Client: My target is a BLUF (sensors of blue light using FAD) protein from Pedobacter westerhofensis, and I have an 80-residue minibinder.

Target sequence: MLHKGKDNAMYFYLIYISSATELMDIKSLRHLLHTSRRINRANDITGMLVYVEGYFLANKNGRLKQKLQGRFIQVLEGREIDVRARYRAIEADFRHYNLDILTEGFLKKRNFDHWEMGFRCLGDIESSDPAEFTDLEIKFKVPERDIYSNPLLYLSSFYQMSKSKV

Starting design: MTIEELAKEVKELAKKLGYEFSFKVEDYPPRPGYVRGSILITAPDGEVLLDVDGEMTKEQLKVQHPIIIKELQQELRDQQ

Folding the sequences together gives this model.
Amino acid sequence: MLHKGKDNAMYFYLIYISSATELMDIKSLRHLLHTSRRINRANDITGMLVYVEGYFLANKNGRLKQKLQGRFIQVLEGREIDVRARYRAIEADFRHYNLDILTEGFLKKRNFDHWEMGFRCLGDIESSDPAEFTDLEIKFKVPERDIYSNPLLYLSSFYQMSKSKV
Amino acid sequence: MTIEELAKEVKELAKKLGYEFSFKVEDYPPRPGYVRGSILITAPDGEVLLDVDGEMTKEQLKVQHPIIIKELQQELRDQQ
Repeated sequence: MLHKGKDNAMYFYLIYISSATELMDIKSLRHLLHTSRRINRANDITGMLVYVEGYFLANKNGRLKQKLQGRFIQVLEGREIDVRARYRAIEADFRHYNLDILTEGFLKKRNFDHWEMGFRCLGDIESSDPAEFTDLEIKFKVPERDIYSNPLLYLSSFYQMSKSKV
Repeated sequence: MTIEELAKEVKELAKKLGYEFSFKVEDYPPRPGYVRGSILITAPDGEVLLDVDGEMTKEQLKVQHPIIIKELQQELRDQQ
């Protein structure tokens, strides 16, 4: 099926995590959304970027209950050559550091119709996201019959881990 | 890798950093196919670094471990 016709090509996906160089305010998040959406649309890349705060395994400041770091997870889907080129450009972006690929693989179908972005900040940013961002509670509220594709499973798990009860 | 194998890797990495790692999973009868999973990582002084506890599928619980492994590997690299 995946190798039978020109319209049934396999898609490549890549999932990475990283640390924000500094906490993102809403203005910075909007800028990131708009520039990334433009670039990814031009390269036929779909997927999702998630930014969260309060997700830490970093003990550098010795304070557990304060927001110390922003974290990213992203899925990129598309033609392998385009996704890998995009990832190389992302690696050079100094708005984040400590990038690690969690997994990569191939898909019969894209998981996303477009490239989208959501966030969860713990500070004074409005709990109701601006309409241009994906609402993470809505996106991950209704799992598809306990079966997620691998990319969606990673995104939802990362988001749910950021919401830990402590 | 199995959840048990992944949890062993998390435990070994945590130990290298001086952290404590606790993992518990049990069936969740009210919702077949779900488990109640608990992952706790604490620093030597008792600081809680990660506390995940709740009802989830085995697949969701399993995916959490590779994320934690990468976080711990990164912290070990930063100590160099």

How does it sit on the target?

Consultant: Mainly through its second helix. Binder Val63, Ile67 and Ile68 cover a hydrophobic patch formed by target Leu102, Leu153, Tyr154, Phe158 and Met161. Further along, binder Glu71 and Arg77 form salt bridges with target Arg71 and Asp100, while the third strand meets target Leu57, Met161 and Ser164. All structures and outcomes here are computed, not measured, so real binding may differ.

Client: What does Leu50Phe/Asp53Lys do in that strand?

Consultant: The predicted effect is strongly negative. Binder Leu50 only grazes target Phe56 and Met161, and Asp53 has no lasting partner, yet the mutant cannot be placed reliably. Those sparse contacts explain little, and neither substitution can be singled out.

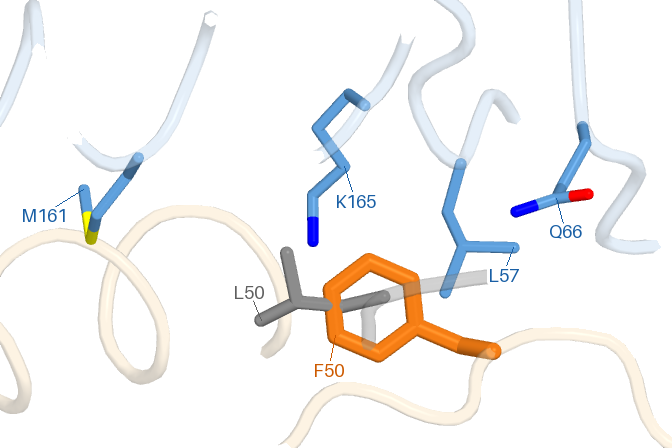
Leu50Phe beside target Leu57, Gln66, Met161 and Lys165, with the old side chain gray, the new one orange and target residues blue. Only one of the repeated predictions is pictured each time, with dashes for its possible hydrogen bonds; the text goes by what most predictions agree on, which may be fewer bonds.

Client: And Glu59Gln/Gln60Glu, in the second helix?

Consultant: This pair is expected to enhance affinity, and becomes the current lead. Binder Gln59 stays against target Leu153 and adds a hydrogen bond to target Asn150. Binder position 60, previously in loose contact, now rests on target Leu153 and forms a salt bridge with target Arg145. Moving the negative charge along may suit both positions.

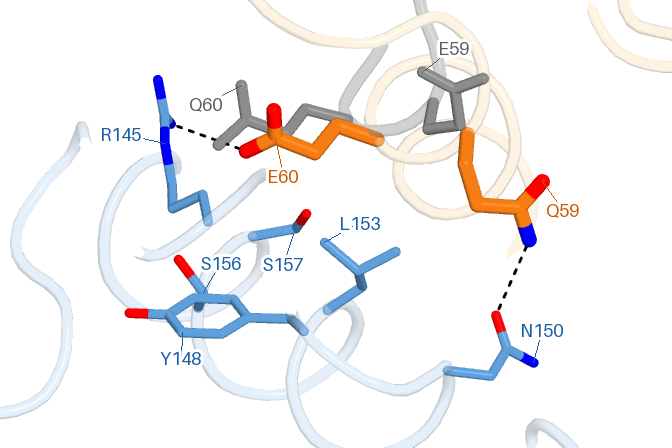
Glu59Gln/Gln60Glu with target Arg145, Tyr148, Asn150 and Leu153.

Client: How about Glu55Tyr, in the third strand?

Consultant: It is expected to reduce affinity sharply. The backbone of binder Glu55 hydrogen-bonds to target Arg145, whereas tyrosine merely brushes target Val142. Binder Tyr34 and Thr57 also lose target Asp146, suggesting that the ring disturbs this edge of the interface.

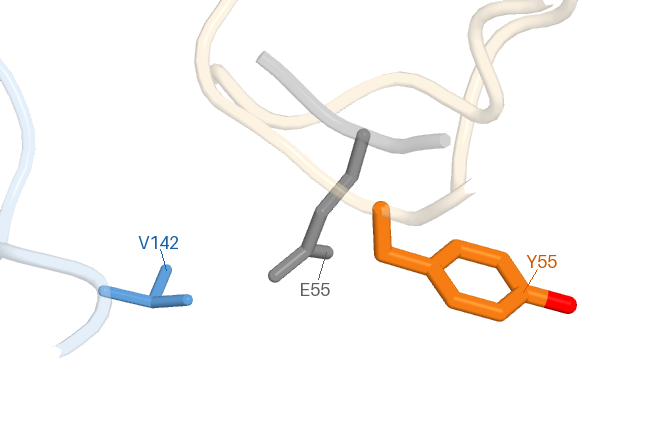
Glu55Tyr beside target Val142.

Client: What happens with Pro66Lys, in the second helix?

Consultant: The predicted effect is large and positive, so it joins the current lead. Both residues only skim target Tyr154, though a salt bridge appears between binder Asp45 and target Lys65. Proline lacks the backbone hydrogen that a helix uses for bonding, so replacing it plausibly steadies the main binding helix.

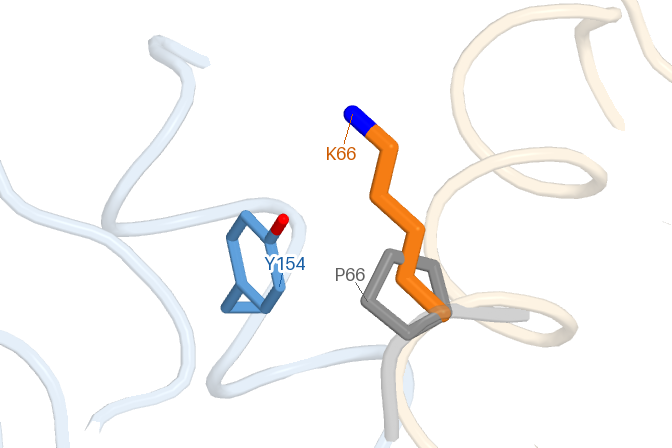
Pro66Lys beside target Tyr154.

Client: And Glu47Gln/Val63Met?

Consultant: Here the predicted effect is strongly negative. Binder loop position 47 loses its salt bridge to target Lys65. In the helix, methionine keeps valine's contacts with target Leu153 and Tyr154 and also reaches target Asn150, but its extra length may fit poorly.

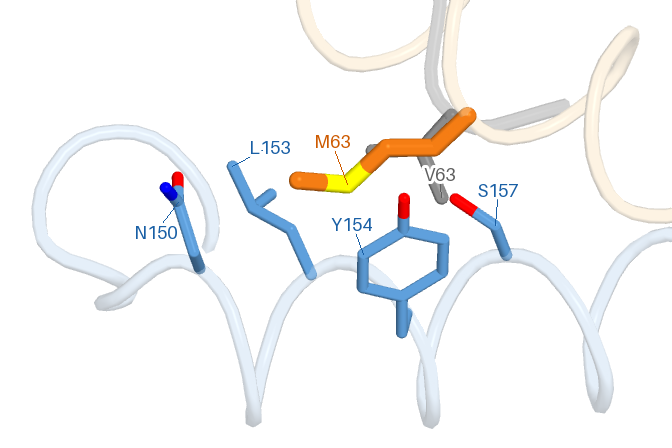
Val63Met among target Asn150, Leu153, Tyr154 and Ser157.

Client: What about Ser38Thr, in the second strand?

Consultant: Predicted affinity is essentially unchanged, and the current lead stays. Neither side chain engages the target consistently, so the added methyl group probably has little to act on.

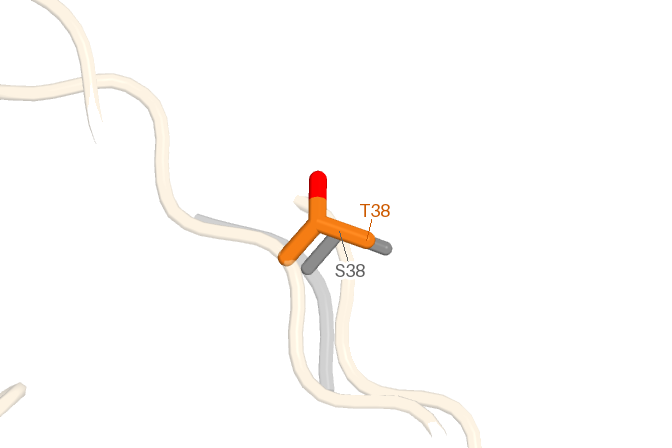
Ser38Thr, with no target residue close enough to draw.

Client: How does Arg31Trp/Val63Gln fare?

Consultant: It is expected to reduce affinity greatly, and no dependable binding arrangement emerges. In the current lead, binder loop residue Arg31 hydrogen-bonds to the backbone of target Pro143, and binder Val63 lies against target Leu153 and Tyr154. Losing that bond, putting an amide on a hydrophobic surface, or both could be responsible.

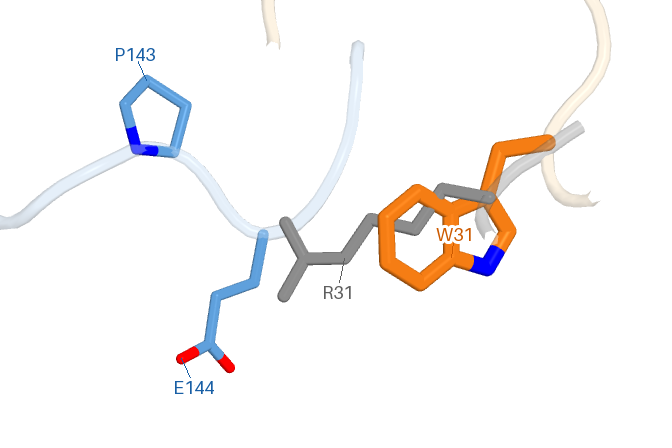
Arg31Trp laid onto the earlier design's pose, near target Pro143 and Glu144.

Client: And Glu71Asp, in the second helix?

Consultant: The predicted effect is negative. The salt bridge to target Arg71 survives, but binder Gln59, Ile67 and Gln74 lose contacts with target Leu153, Tyr154 and Arg71, respectively. Keeping the bridge with a shorter side chain may pull the helix out of position.

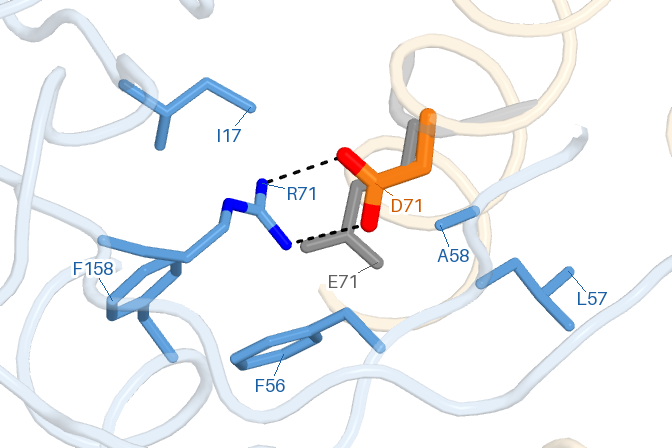
Glu71Asp among target Ile17, Leu57, Arg71 and Phe158.

Client: What do the loop substitutions Pro44Ser/Glu47Gln do?

Consultant: Their predicted effect is neutral, so they are not kept. Binder position 44 gains only a faint touch on target Leu64, while position 47 trades its salt bridge with target Lys65 for a hydrogen bond to target Gln66. That tolerance casts suspicion on Val63Met in the earlier pair.

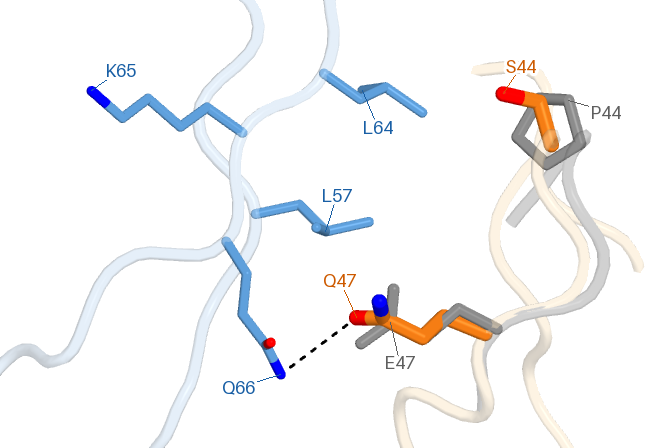
Pro44Ser/Glu47Gln near target Leu57, Leu64, Lys65 and Gln66.

Client: And Lys70His, in the second helix?

Consultant: This mutant is expected to reduce affinity. Lysine lies along target Leu102; histidine instead meets target Ile17 and hydrogen-bonds to target Asp100. Binder Ile67 also loses target Tyr154, and binder Gln74 loses target Arg71, so the new bond may come at the expense of the helix's overall fit.

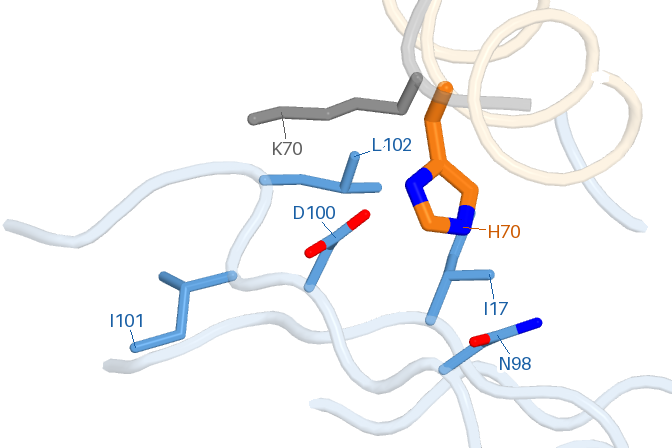
Lys70His among target Ile17, Asn98, Asp100 and Leu102.

Client: What about nearby Ile68Trp?

Consultant: A large negative effect is predicted. Either side chain contacts target Met161, but with tryptophan, binder Ile67 loses target Ser157 and binder Thr57 loses target Asp146. The indole is probably too bulky for this spot.

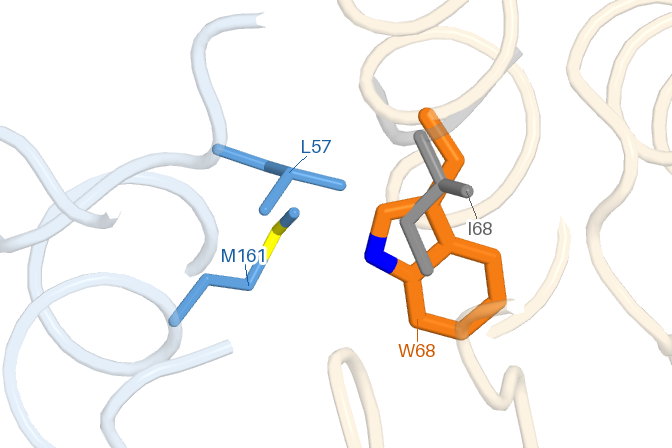
Ile68Trp beside target Leu57 and Met161.

Client: And Tyr19Arg, in a loop?

Consultant: Affinity is expected to stay about the same, and the current lead is retained. Both residues barely reach target Leu57. The bridge from binder Asp45 to target Lys65 disappears, which suggests it contributes little.

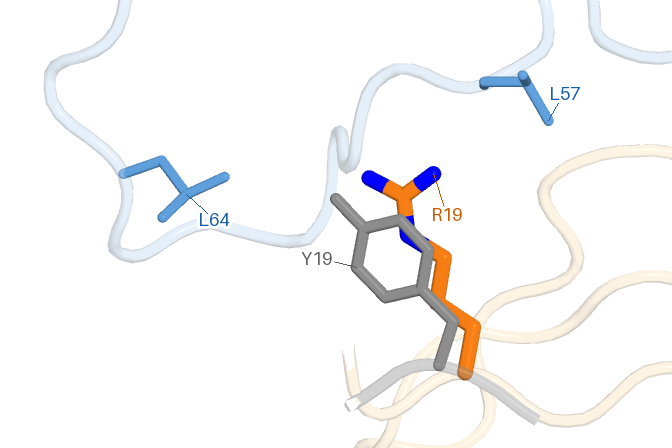
Tyr19Arg near target Leu57 and Leu64.

Client: How does Asp51Phe/Arg77Glu compare?

Consultant: It is expected to reduce affinity substantially. Binder strand position 51 stays in marginal contact with target Ser164. In the helix, position 77 loses its salt bridge to target Asp100, and binder Gln74 loses hydrogen bonds to target Asp100 and Arg71. Repulsion between the two acids is a plausible cause, though the substitutions are not separated.

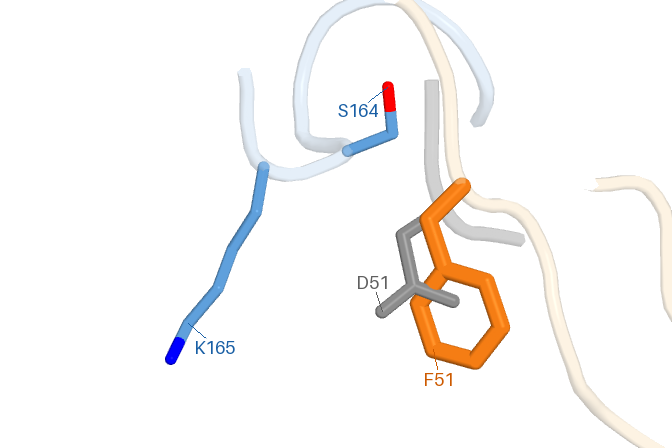
Asp51Phe beside target Ser164 and Lys165.

Client: What about Gly54Arg/Glu71Leu?

Consultant: The predicted effect is positive, and both enter the current lead. Binder position 71 gives up its salt bridge, and leucine nestles against target Ile17, Leu57 and Arg71. Binder strand position 54 goes from no stable contact to grazing target Gln160. The contacts suggest that leucine suits a partly hydrophobic site, but neither substitution appears alone, so the gain belongs to the pair.

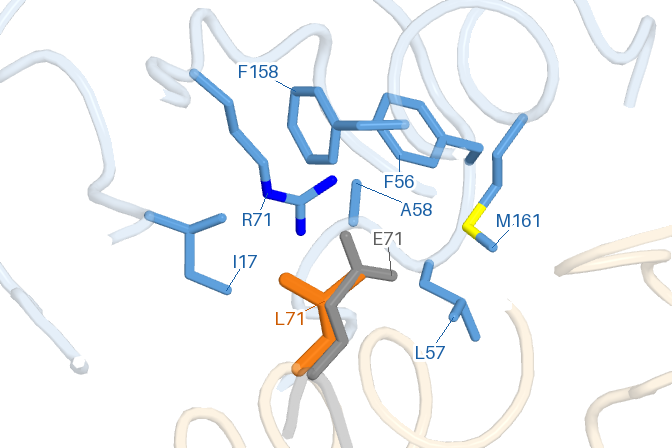
Glu71Leu among target Ile17, Leu57, Arg71 and Phe158.

Client: And Glu47Gln by itself?

Consultant: No appreciable change is predicted, so glutamate stays. This binder loop residue switches from touching target Lys65 to hydrogen-bonding with target Lys60 and Gln66, apparently an even exchange. That again points to methionine as the likelier problem in Glu47Gln/Val63Met.

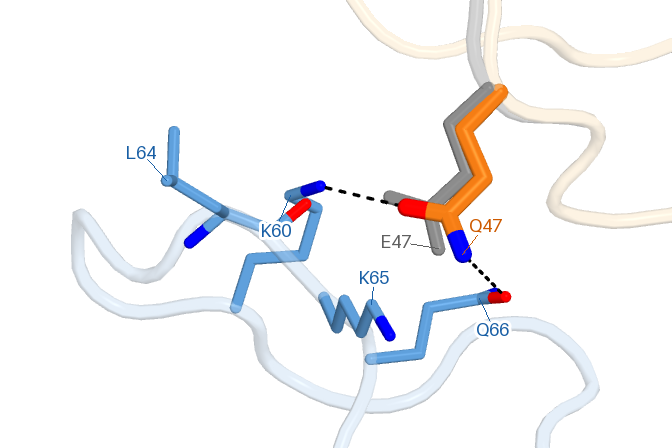
Glu47Gln near target Lys60, Leu64, Lys65 and Gln66.

Client: What does Asp51Glu/Ile67Arg do?

Consultant: Its predicted effect is strongly negative, with no trustworthy placement on the target. Beforehand, the backbone of binder Asp51 hydrogen-bonds to target Ser164, and binder Ile67 sits among target Leu102, Tyr154, Ser157, Phe158 and Met161. Burying a charge in that largely hydrophobic pocket is the likelier cause, although Asp51Glu may contribute.

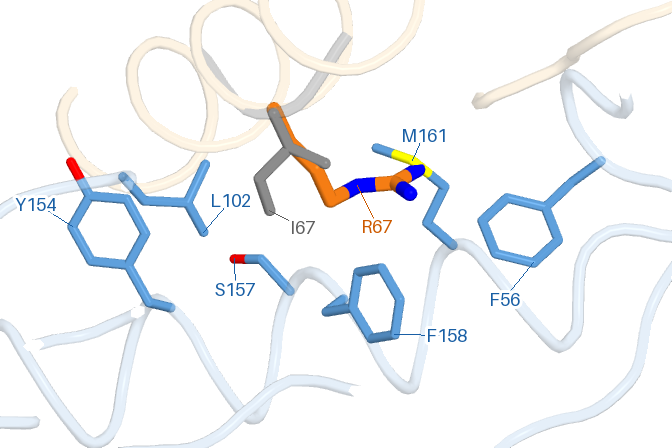
Ile67Arg laid onto the earlier design's pose, among target Leu102, Tyr154, Phe158 and Met161.

Client: And Glu60Tyr/Gln74Thr, both in the second helix?

Consultant: Together they are expected to reduce affinity. Tyrosine keeps target Leu153, adds target Glu144 and Ser157, and hydrogen-bonds to target Ser156. Threonine retains the bond to target Asp100 but loses glutamine's bond to the backbone of target Asn98. The shorter reach or the lost charge may outweigh the added contacts.

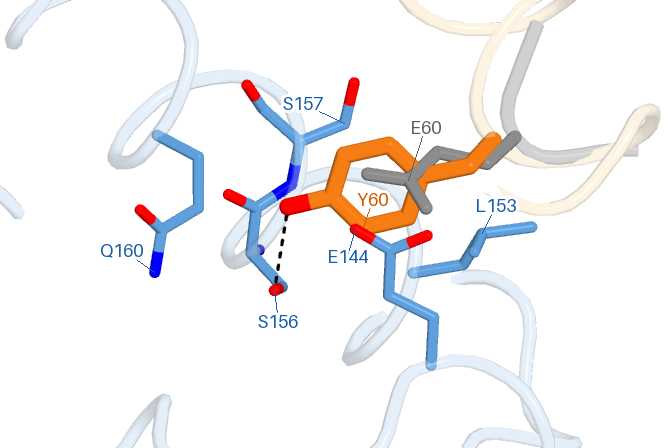
Glu60Tyr among target Glu144, Leu153, Ser156 and Ser157.

Client: Which design comes out best overall?

Consultant: The one carrying Gly54Arg/Glu59Gln/Gln60Glu/Pro66Lys/Glu71Leu, a combination expected to enhance affinity greatly over the start, with a confidently modelled interface.

Final design: MTIEELAKEVKELAKKLGYEFSFKVEDYPPRPGYVRGSILITAPDGEVLLDVDREMTKQELKVQHKIIIKLLQQELRDQQ

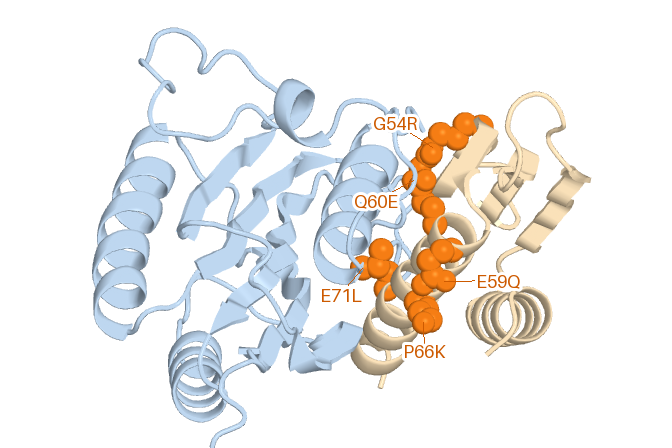
The final complex, with the target pale blue, the binder pale orange and side chains that differ from the start as orange spheres.

Client: So what does this target want from a binder?

Consultant: The predictions favor a helix with modestly sized aliphatic side chains on its binding face: binder Val63 against target Leu153 and Tyr154, binder Ile67 in the central pocket, and binder Ile68 against target Leu57 and Met161. Binder Leu71, favored together with Arg54, extends that face toward target Ile17. At binder position 66, lysine is much preferred to proline.

Polar residues flank this core. The binder pair Gln59 and Glu60 sits by target Leu153, while the long side chains of binder Lys70, Gln74 and Arg77 cover target Asn98, Asp100 and Leu102. Binder positions 19, 38, 44 and 47 tolerate the substitutions tried.

The predictions argue against large aromatics at binder positions 55 and 68, histidine at 70 and aspartate at 71. Less certainly, since the evidence comes from pairs, they also disfavor longer or polar side chains at 63, a charge at 67 and an acid at 77.